Side-chain replacements in a minibinder directed at a YugN-like family protein

The surface that the binder covers on its target, a YugN-like family protein, is made of β-strands and adjoining loops, where aromatic side chains lie among charged ones. The binder is a helical chain of 67 residues. All structures here are computed, and every effect on binding is a judgement drawn from a modelled interface, with nothing measured.

Target sequence: MIFENTGLVGLQSDLLYLDESAEKAGFIRWQWEYYRATYDCKIEDSAGGGDYFLRVNTRAVEGKLEKPDAVLAIEAVYLGKATFPHGLEYESSVPQTVLNTAGERILELKRLLEA

Starting binder sequence: GSEEEEKKRLYKEMLKELRKILEKEGIDEKTIEKLLKMFSFENFKNSKGDKYYIISRIFEEYEELKQ

The binder's fourth helix supplies most of the initial contacts, running across the target's Trp30, Asp40, Phe53 and Arg55 and reaching the loop from Phe84 to Gly87. Each mutant is compared with the reference, meaning the best design so far, which is at first the starting binder.

Under the replacement of serine 56 to phenylalanine, the predicted affinity moves sharply upward. The serine, on the fourth helix, only grazes the target's Phe84, Pro85 and Gly87, whereas the ring packs against Phe53, Ala82, Gly87 and Leu88. It probably fills a hydrophobic space that a small polar residue leaves open. Nearby, the binder's Tyr52 and Glu63 gain hydrogen bonds to the target's Asp51 and His86. This mutant becomes the reference.

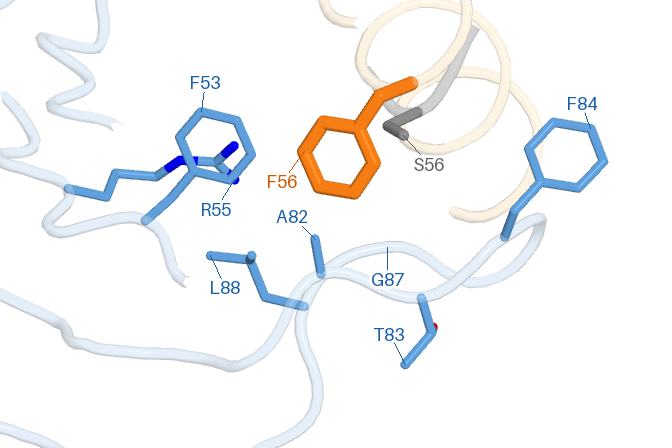
Serine 56 to phenylalanine near the target's Phe53, Ala82, Gly87 and Leu88, with the old side chain in gray, the new one in orange and target residues in blue. The close-ups each come from a single predicted structure, whose polar contacts are dashed; the description keeps to bonds found in a majority of the models.

With glutamate 61 to lysine, the modelled association with the target seems to improve. Both side chains pack from the fourth helix against the target's Trp32, while the binder's Ile54 takes up a contact with Trp30 and its Ile58 gives one up. A positive charge may suit the electron-rich indole of Trp32 better than a negative one, although the contacts do not establish this. Lys61 joins Phe56 in the reference.

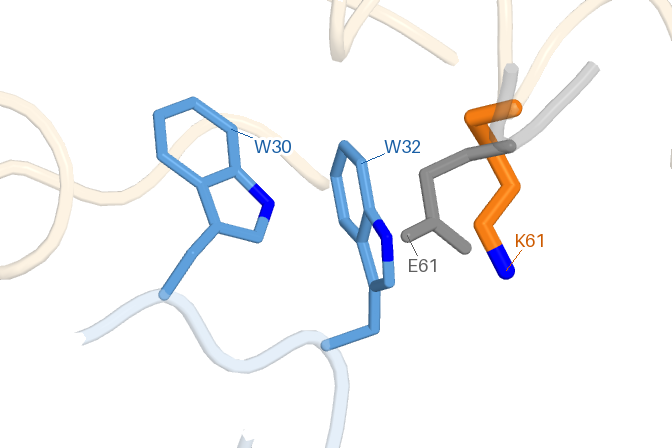
Glutamate 61 to lysine beside the target's Trp30 and Trp32.

The binder with phenylalanine 59 to methionine is expected to bind about as avidly as the reference. Methionine lies against the target's Phe84 and Pro85 just as the ring does, suggesting that a flexible hydrophobic chain serves this loop equally well. Phe59 is retained.

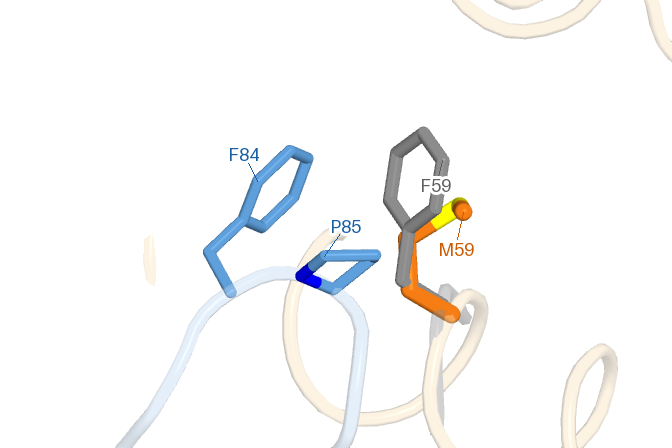
Phenylalanine 59 to methionine beside the target's Phe84 and Pro85.

In terms of predicted binding, glutamate 63 to aspartate leaves the binder on par with the reference. Late in the fourth helix, the shorter acid still packs on the target's His86 and hydrogen-bonds to it, so the lost methylene appears to matter little. The reference keeps Glu63.

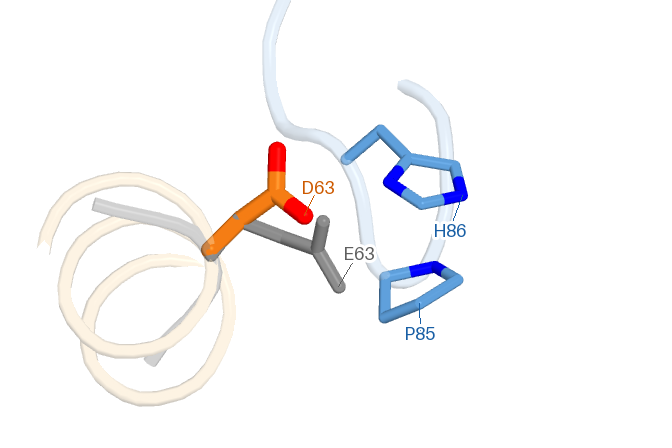
Glutamate 63 to aspartate near the target's Pro85 and His86.

Under tyrosine 52 to lysine, the computed affinity hardly moves. The tyrosine, early in the fourth helix, packs on the target's Lys42 and Phe53 and hydrogen-bonds to Asp51, while the lysine finds no lasting partner. These contacts therefore seem dispensable, though the replacement brings no gain and is set aside.

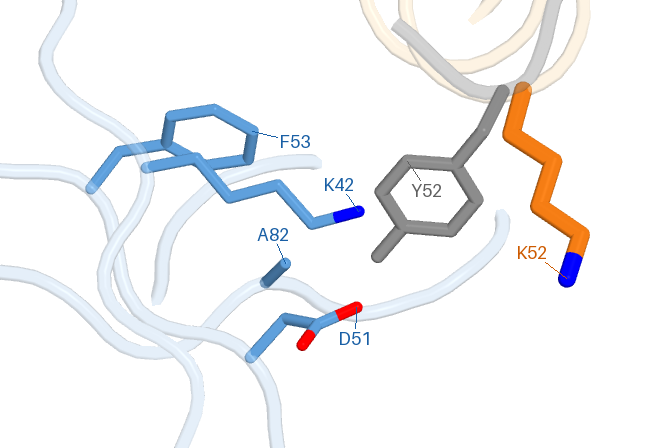
Tyrosine 52 to lysine near the target's Lys42, Asp51 and Phe53.

With leucine 15 to lysine, the predicted association seems to hold. This position belongs to the first helix, and neither residue makes steady contact with the target, which plausibly accounts for the indifference. Leu15 stays.

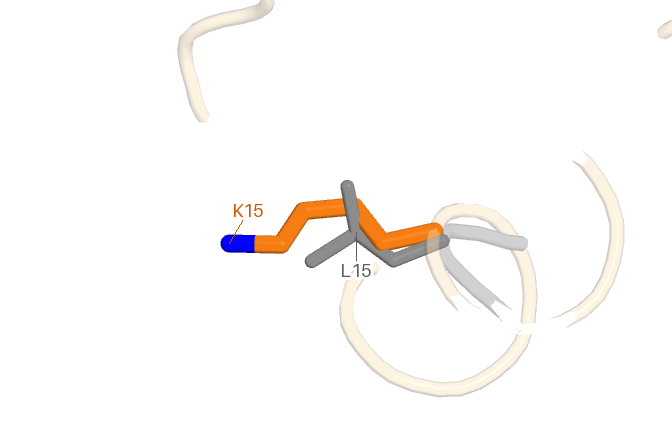
Leucine 15 to lysine, with no target residue near enough to be drawn.

The binder with glutamate 42 to glutamine should, by prediction, bind about as avidly as the reference. The glutamate, on the third helix, forms a salt bridge with the target's Arg29, and the neutral amide keeps no stable contact. That ion pair may be worth little more than the hydration it displaces. The reference is unchanged.

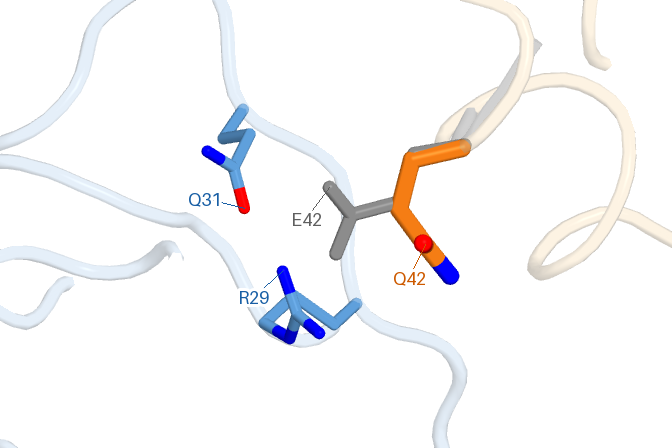
Glutamate 42 to glutamine near the target's Arg29 and Gln31.

In terms of modelled binding, phenylalanine 56 to serine makes the binder inferior to the reference. The restored serine merely brushes the target's Pro85 and Gly87, and the packing on Phe53, Ala82 and Leu88 disappears. The binder's Tyr52 also loses its contacts, but since lysine is tolerated there, the vacated hydrophobic space is the likelier cause. Phe56 is kept.

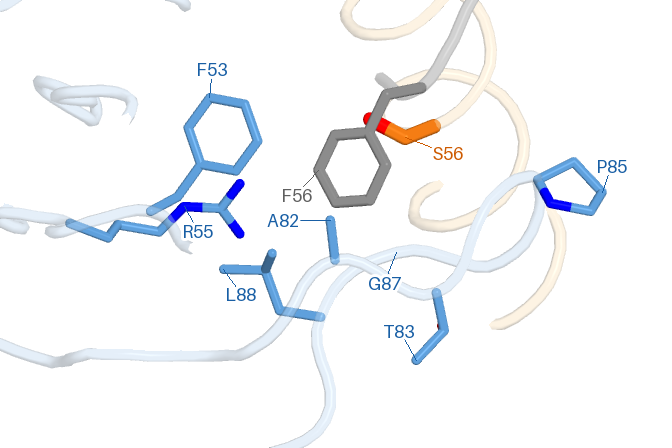
Phenylalanine 56 to serine near the target's Phe53, Ala82, Pro85, Gly87 and Leu88.

Under glutamate 60 to asparagine, the predicted affinity moves downward. The glutamate reaches from the fourth helix to form a salt bridge with the target's Arg55. The shorter, uncharged asparagine instead hydrogen-bonds to the backbone of Pro85 in the target's loop, which apparently does not make up for the lost charge pair. The reference keeps Glu60.

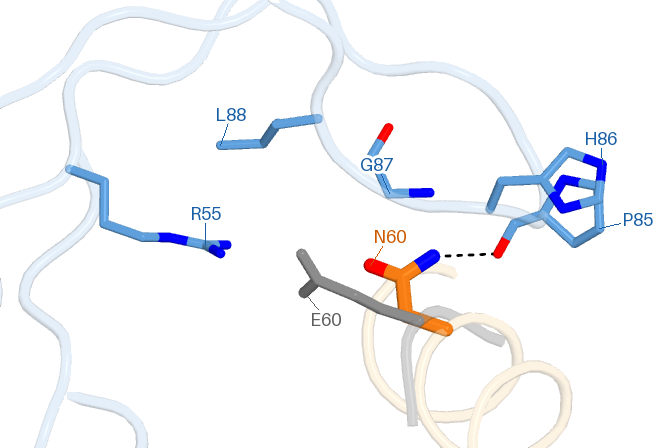
Glutamate 60 to asparagine near the target's Arg55 and Pro85.

With arginine 57 to isoleucine, the computed association seems to deteriorate severely. From the middle of the fourth helix, the arginine packs on the target's Trp30, hydrogen-bonds to Thr38 and forms a salt bridge with Asp40, despite the like charge of Arg55 close by. Isoleucine preserves only the packing, and the binder's Glu42 also parts from the target's Arg29. The polar bonds of the guanidinium group are probably the main loss, and Arg57 is retained.

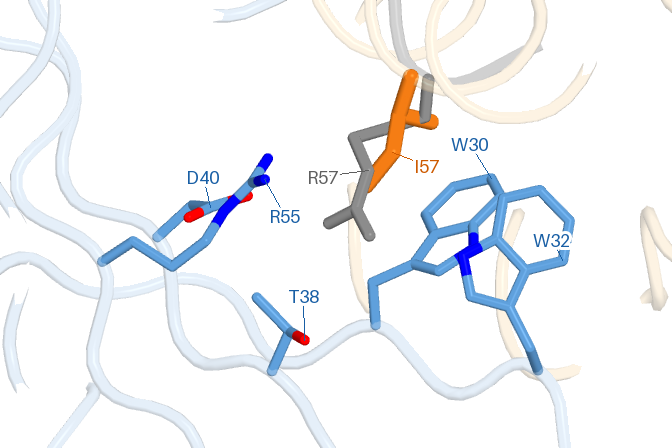
Arginine 57 to isoleucine among the target's Trp30, Thr38, Asp40 and Arg55.

The binder with glutamate 60 to phenylalanine is predicted to bind far less avidly than the reference. The model cannot place this mutant on the target with any certainty, so no new contacts can be described. Like asparagine, phenylalanine cannot form a salt bridge with the target's Arg55, and its bulk may add crowding beside the loop. The replacement is discarded.

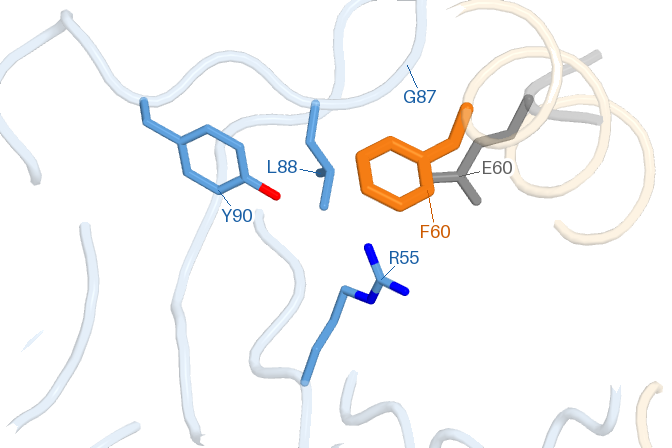
Glutamate 60 to phenylalanine near the target's Arg55, Gly87, Leu88 and Tyr90.

In terms of expected binding, phenylalanine 56 to isoleucine puts the binder on par with the reference. Isoleucine still packs on the target's Phe53 and Gly87, and meets Phe84 in place of Ala82 and Leu88. The target's His86 now touches the binder's Phe59 instead of Glu63. Taken with the serine result, this suggests that the site needs hydrophobic bulk, aromatic or otherwise. Phe56 remains.

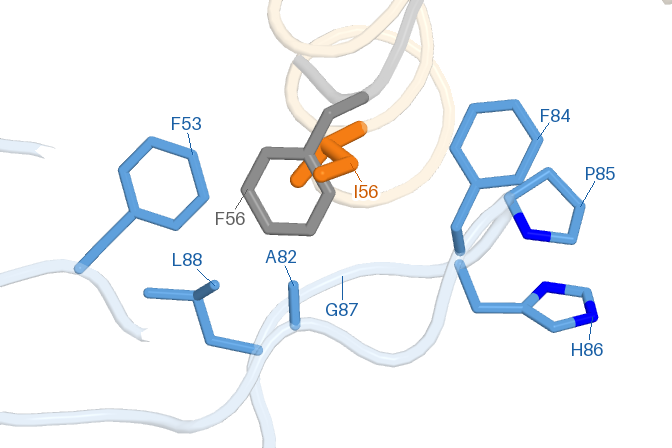
Phenylalanine 56 to isoleucine near the target's Phe53, Ala82, Phe84, Gly87 and Leu88.

Under glutamate 63 to leucine, the modelled affinity stays about level. Leucine packs on the target's His86 but cannot hydrogen-bond to it. Since either acid or leucine will do, that bond presumably adds little, and Glu63 is left in place.

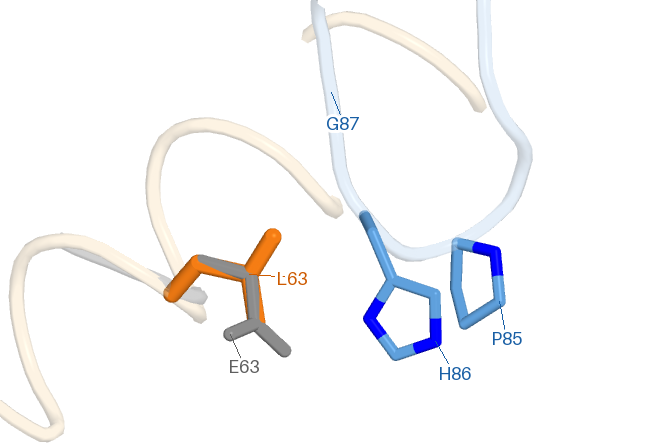
Glutamate 63 to leucine beside the target's Pro85, His86 and Gly87.

With isoleucine 55 to glutamate, the predicted association appears undisturbed. Either residue makes only glancing contact from the fourth helix with the target's Phe84, so the new charge can probably remain in water. The reference keeps Ile55.

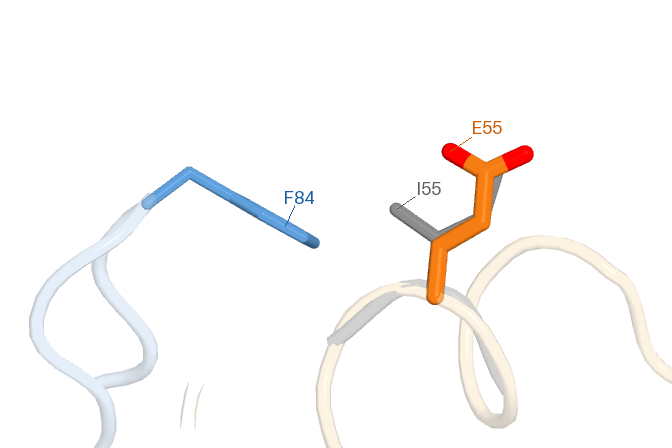
Isoleucine 55 to glutamate near the target's Phe84.

The binder with lysine 61 to valine is expected to bind much less avidly than the reference. Valine still packs on the target's Trp32, so the contacts do not explain the drop. Lysine and glutamate are both longer and better suited to a helix, and the short, β-branched valine may cover the indole poorly or unsettle the helix. Lys61 is kept.

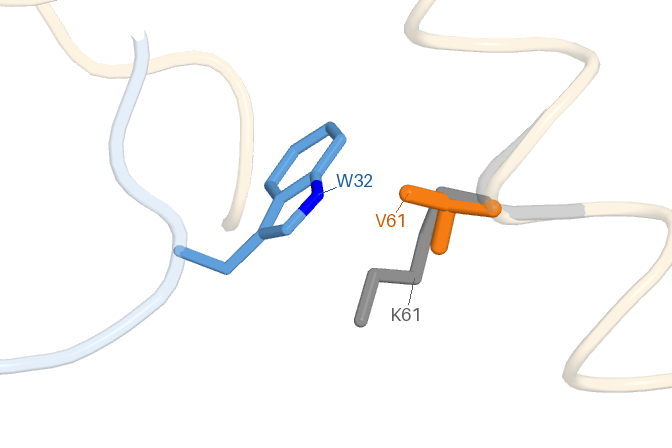
Lysine 61 to valine beside the target's Trp32.

In terms of computed binding, methionine 38 to leucine leaves the binder level with the reference. Both residues pack from the second helix on the target's Trp32, which the binder's Arg57 now also touches. Hydrophobic chains of similar size seem interchangeable here, and Met38 stays.

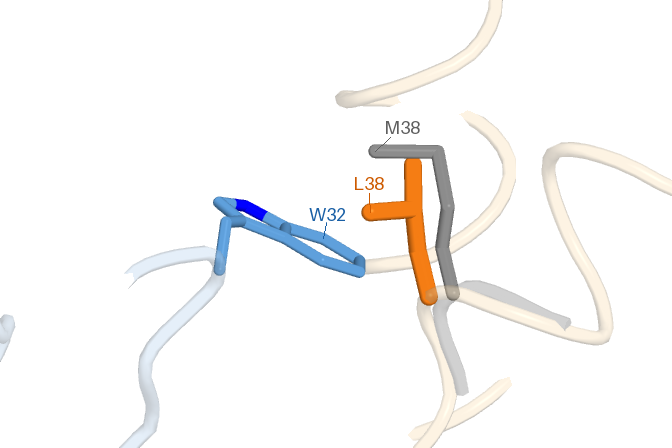
Methionine 38 to leucine beside the target's Trp32.

Under arginine 57 to glutamate, the predicted affinity moves steeply downward. Glutamate keeps the packing on the target's Trp30 and gains a salt bridge with Arg55, but it loses the hydrogen bond to Thr38 and sets a negative charge beside Asp40. As with isoleucine, the missing bonds to Thr38 and Asp40 are the probable cause, here perhaps compounded by repulsion. The reference keeps Arg57.

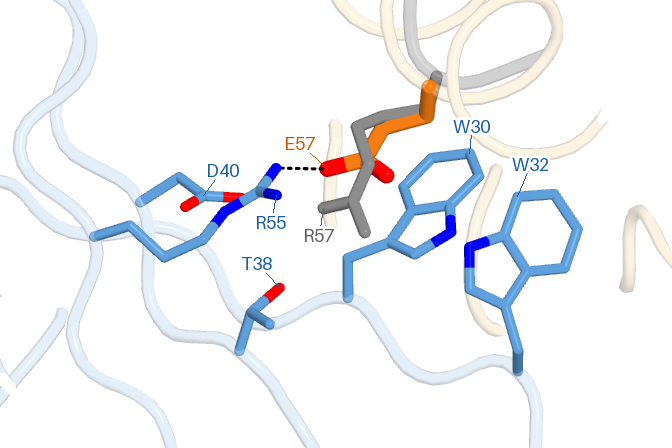
Arginine 57 to glutamate among the target's Trp30, Thr38, Asp40 and Arg55.

The best design overall carries serine 56 to phenylalanine and glutamate 61 to lysine. Its interface is modelled with confidence, and it is predicted to bind far better than the starting binder.

Final binder sequence: GSEEEEKKRLYKEMLKELRKILEKEGIDEKTIEKLLKMFSFENFKNSKGDKYYIIFRIFEKYEELKQ

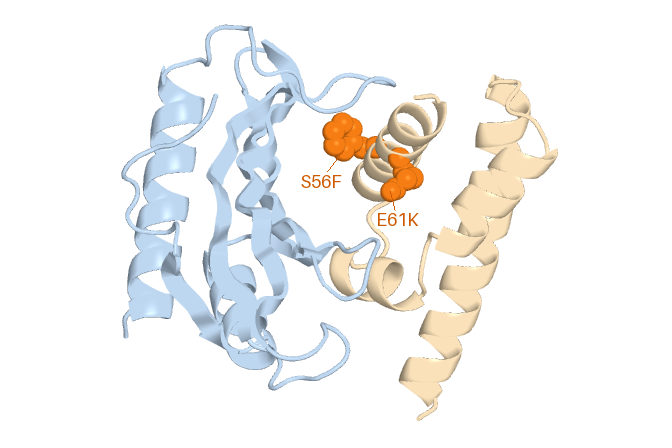
The final complex, with the target in pale blue, the binder in pale orange and the side chains of Phe56 and Lys61 as orange spheres.

Against this target, the predictions favor an interface carried by binder positions 56, 57, 60 and 61, all on the fourth helix. Position 56 wants a substantial hydrophobic residue, phenylalanine or isoleucine, against the target's Phe53 and Gly87. Position 57 wants arginine, lying on the target's Trp30 and bonding to Thr38 and Asp40. Position 60 wants glutamate opposite the target's Arg55, and position 61 does best with lysine against the target's Trp32. The binder's Phe39, Asn43, Tyr53 and Ile54 also pack on the target's Trp30, with Tyr53 hydrogen-bonding to Asp40, but their importance is untested.

Binder positions 38 and 59 accept another hydrophobic residue, and the side-chain polar bonds made by positions 42, 52 and 63 can each be given up with little predicted effect. The predictions argue against serine at 56, an aliphatic or acidic residue at 57, an uncharged residue at 60, particularly a bulky one, and valine at 61.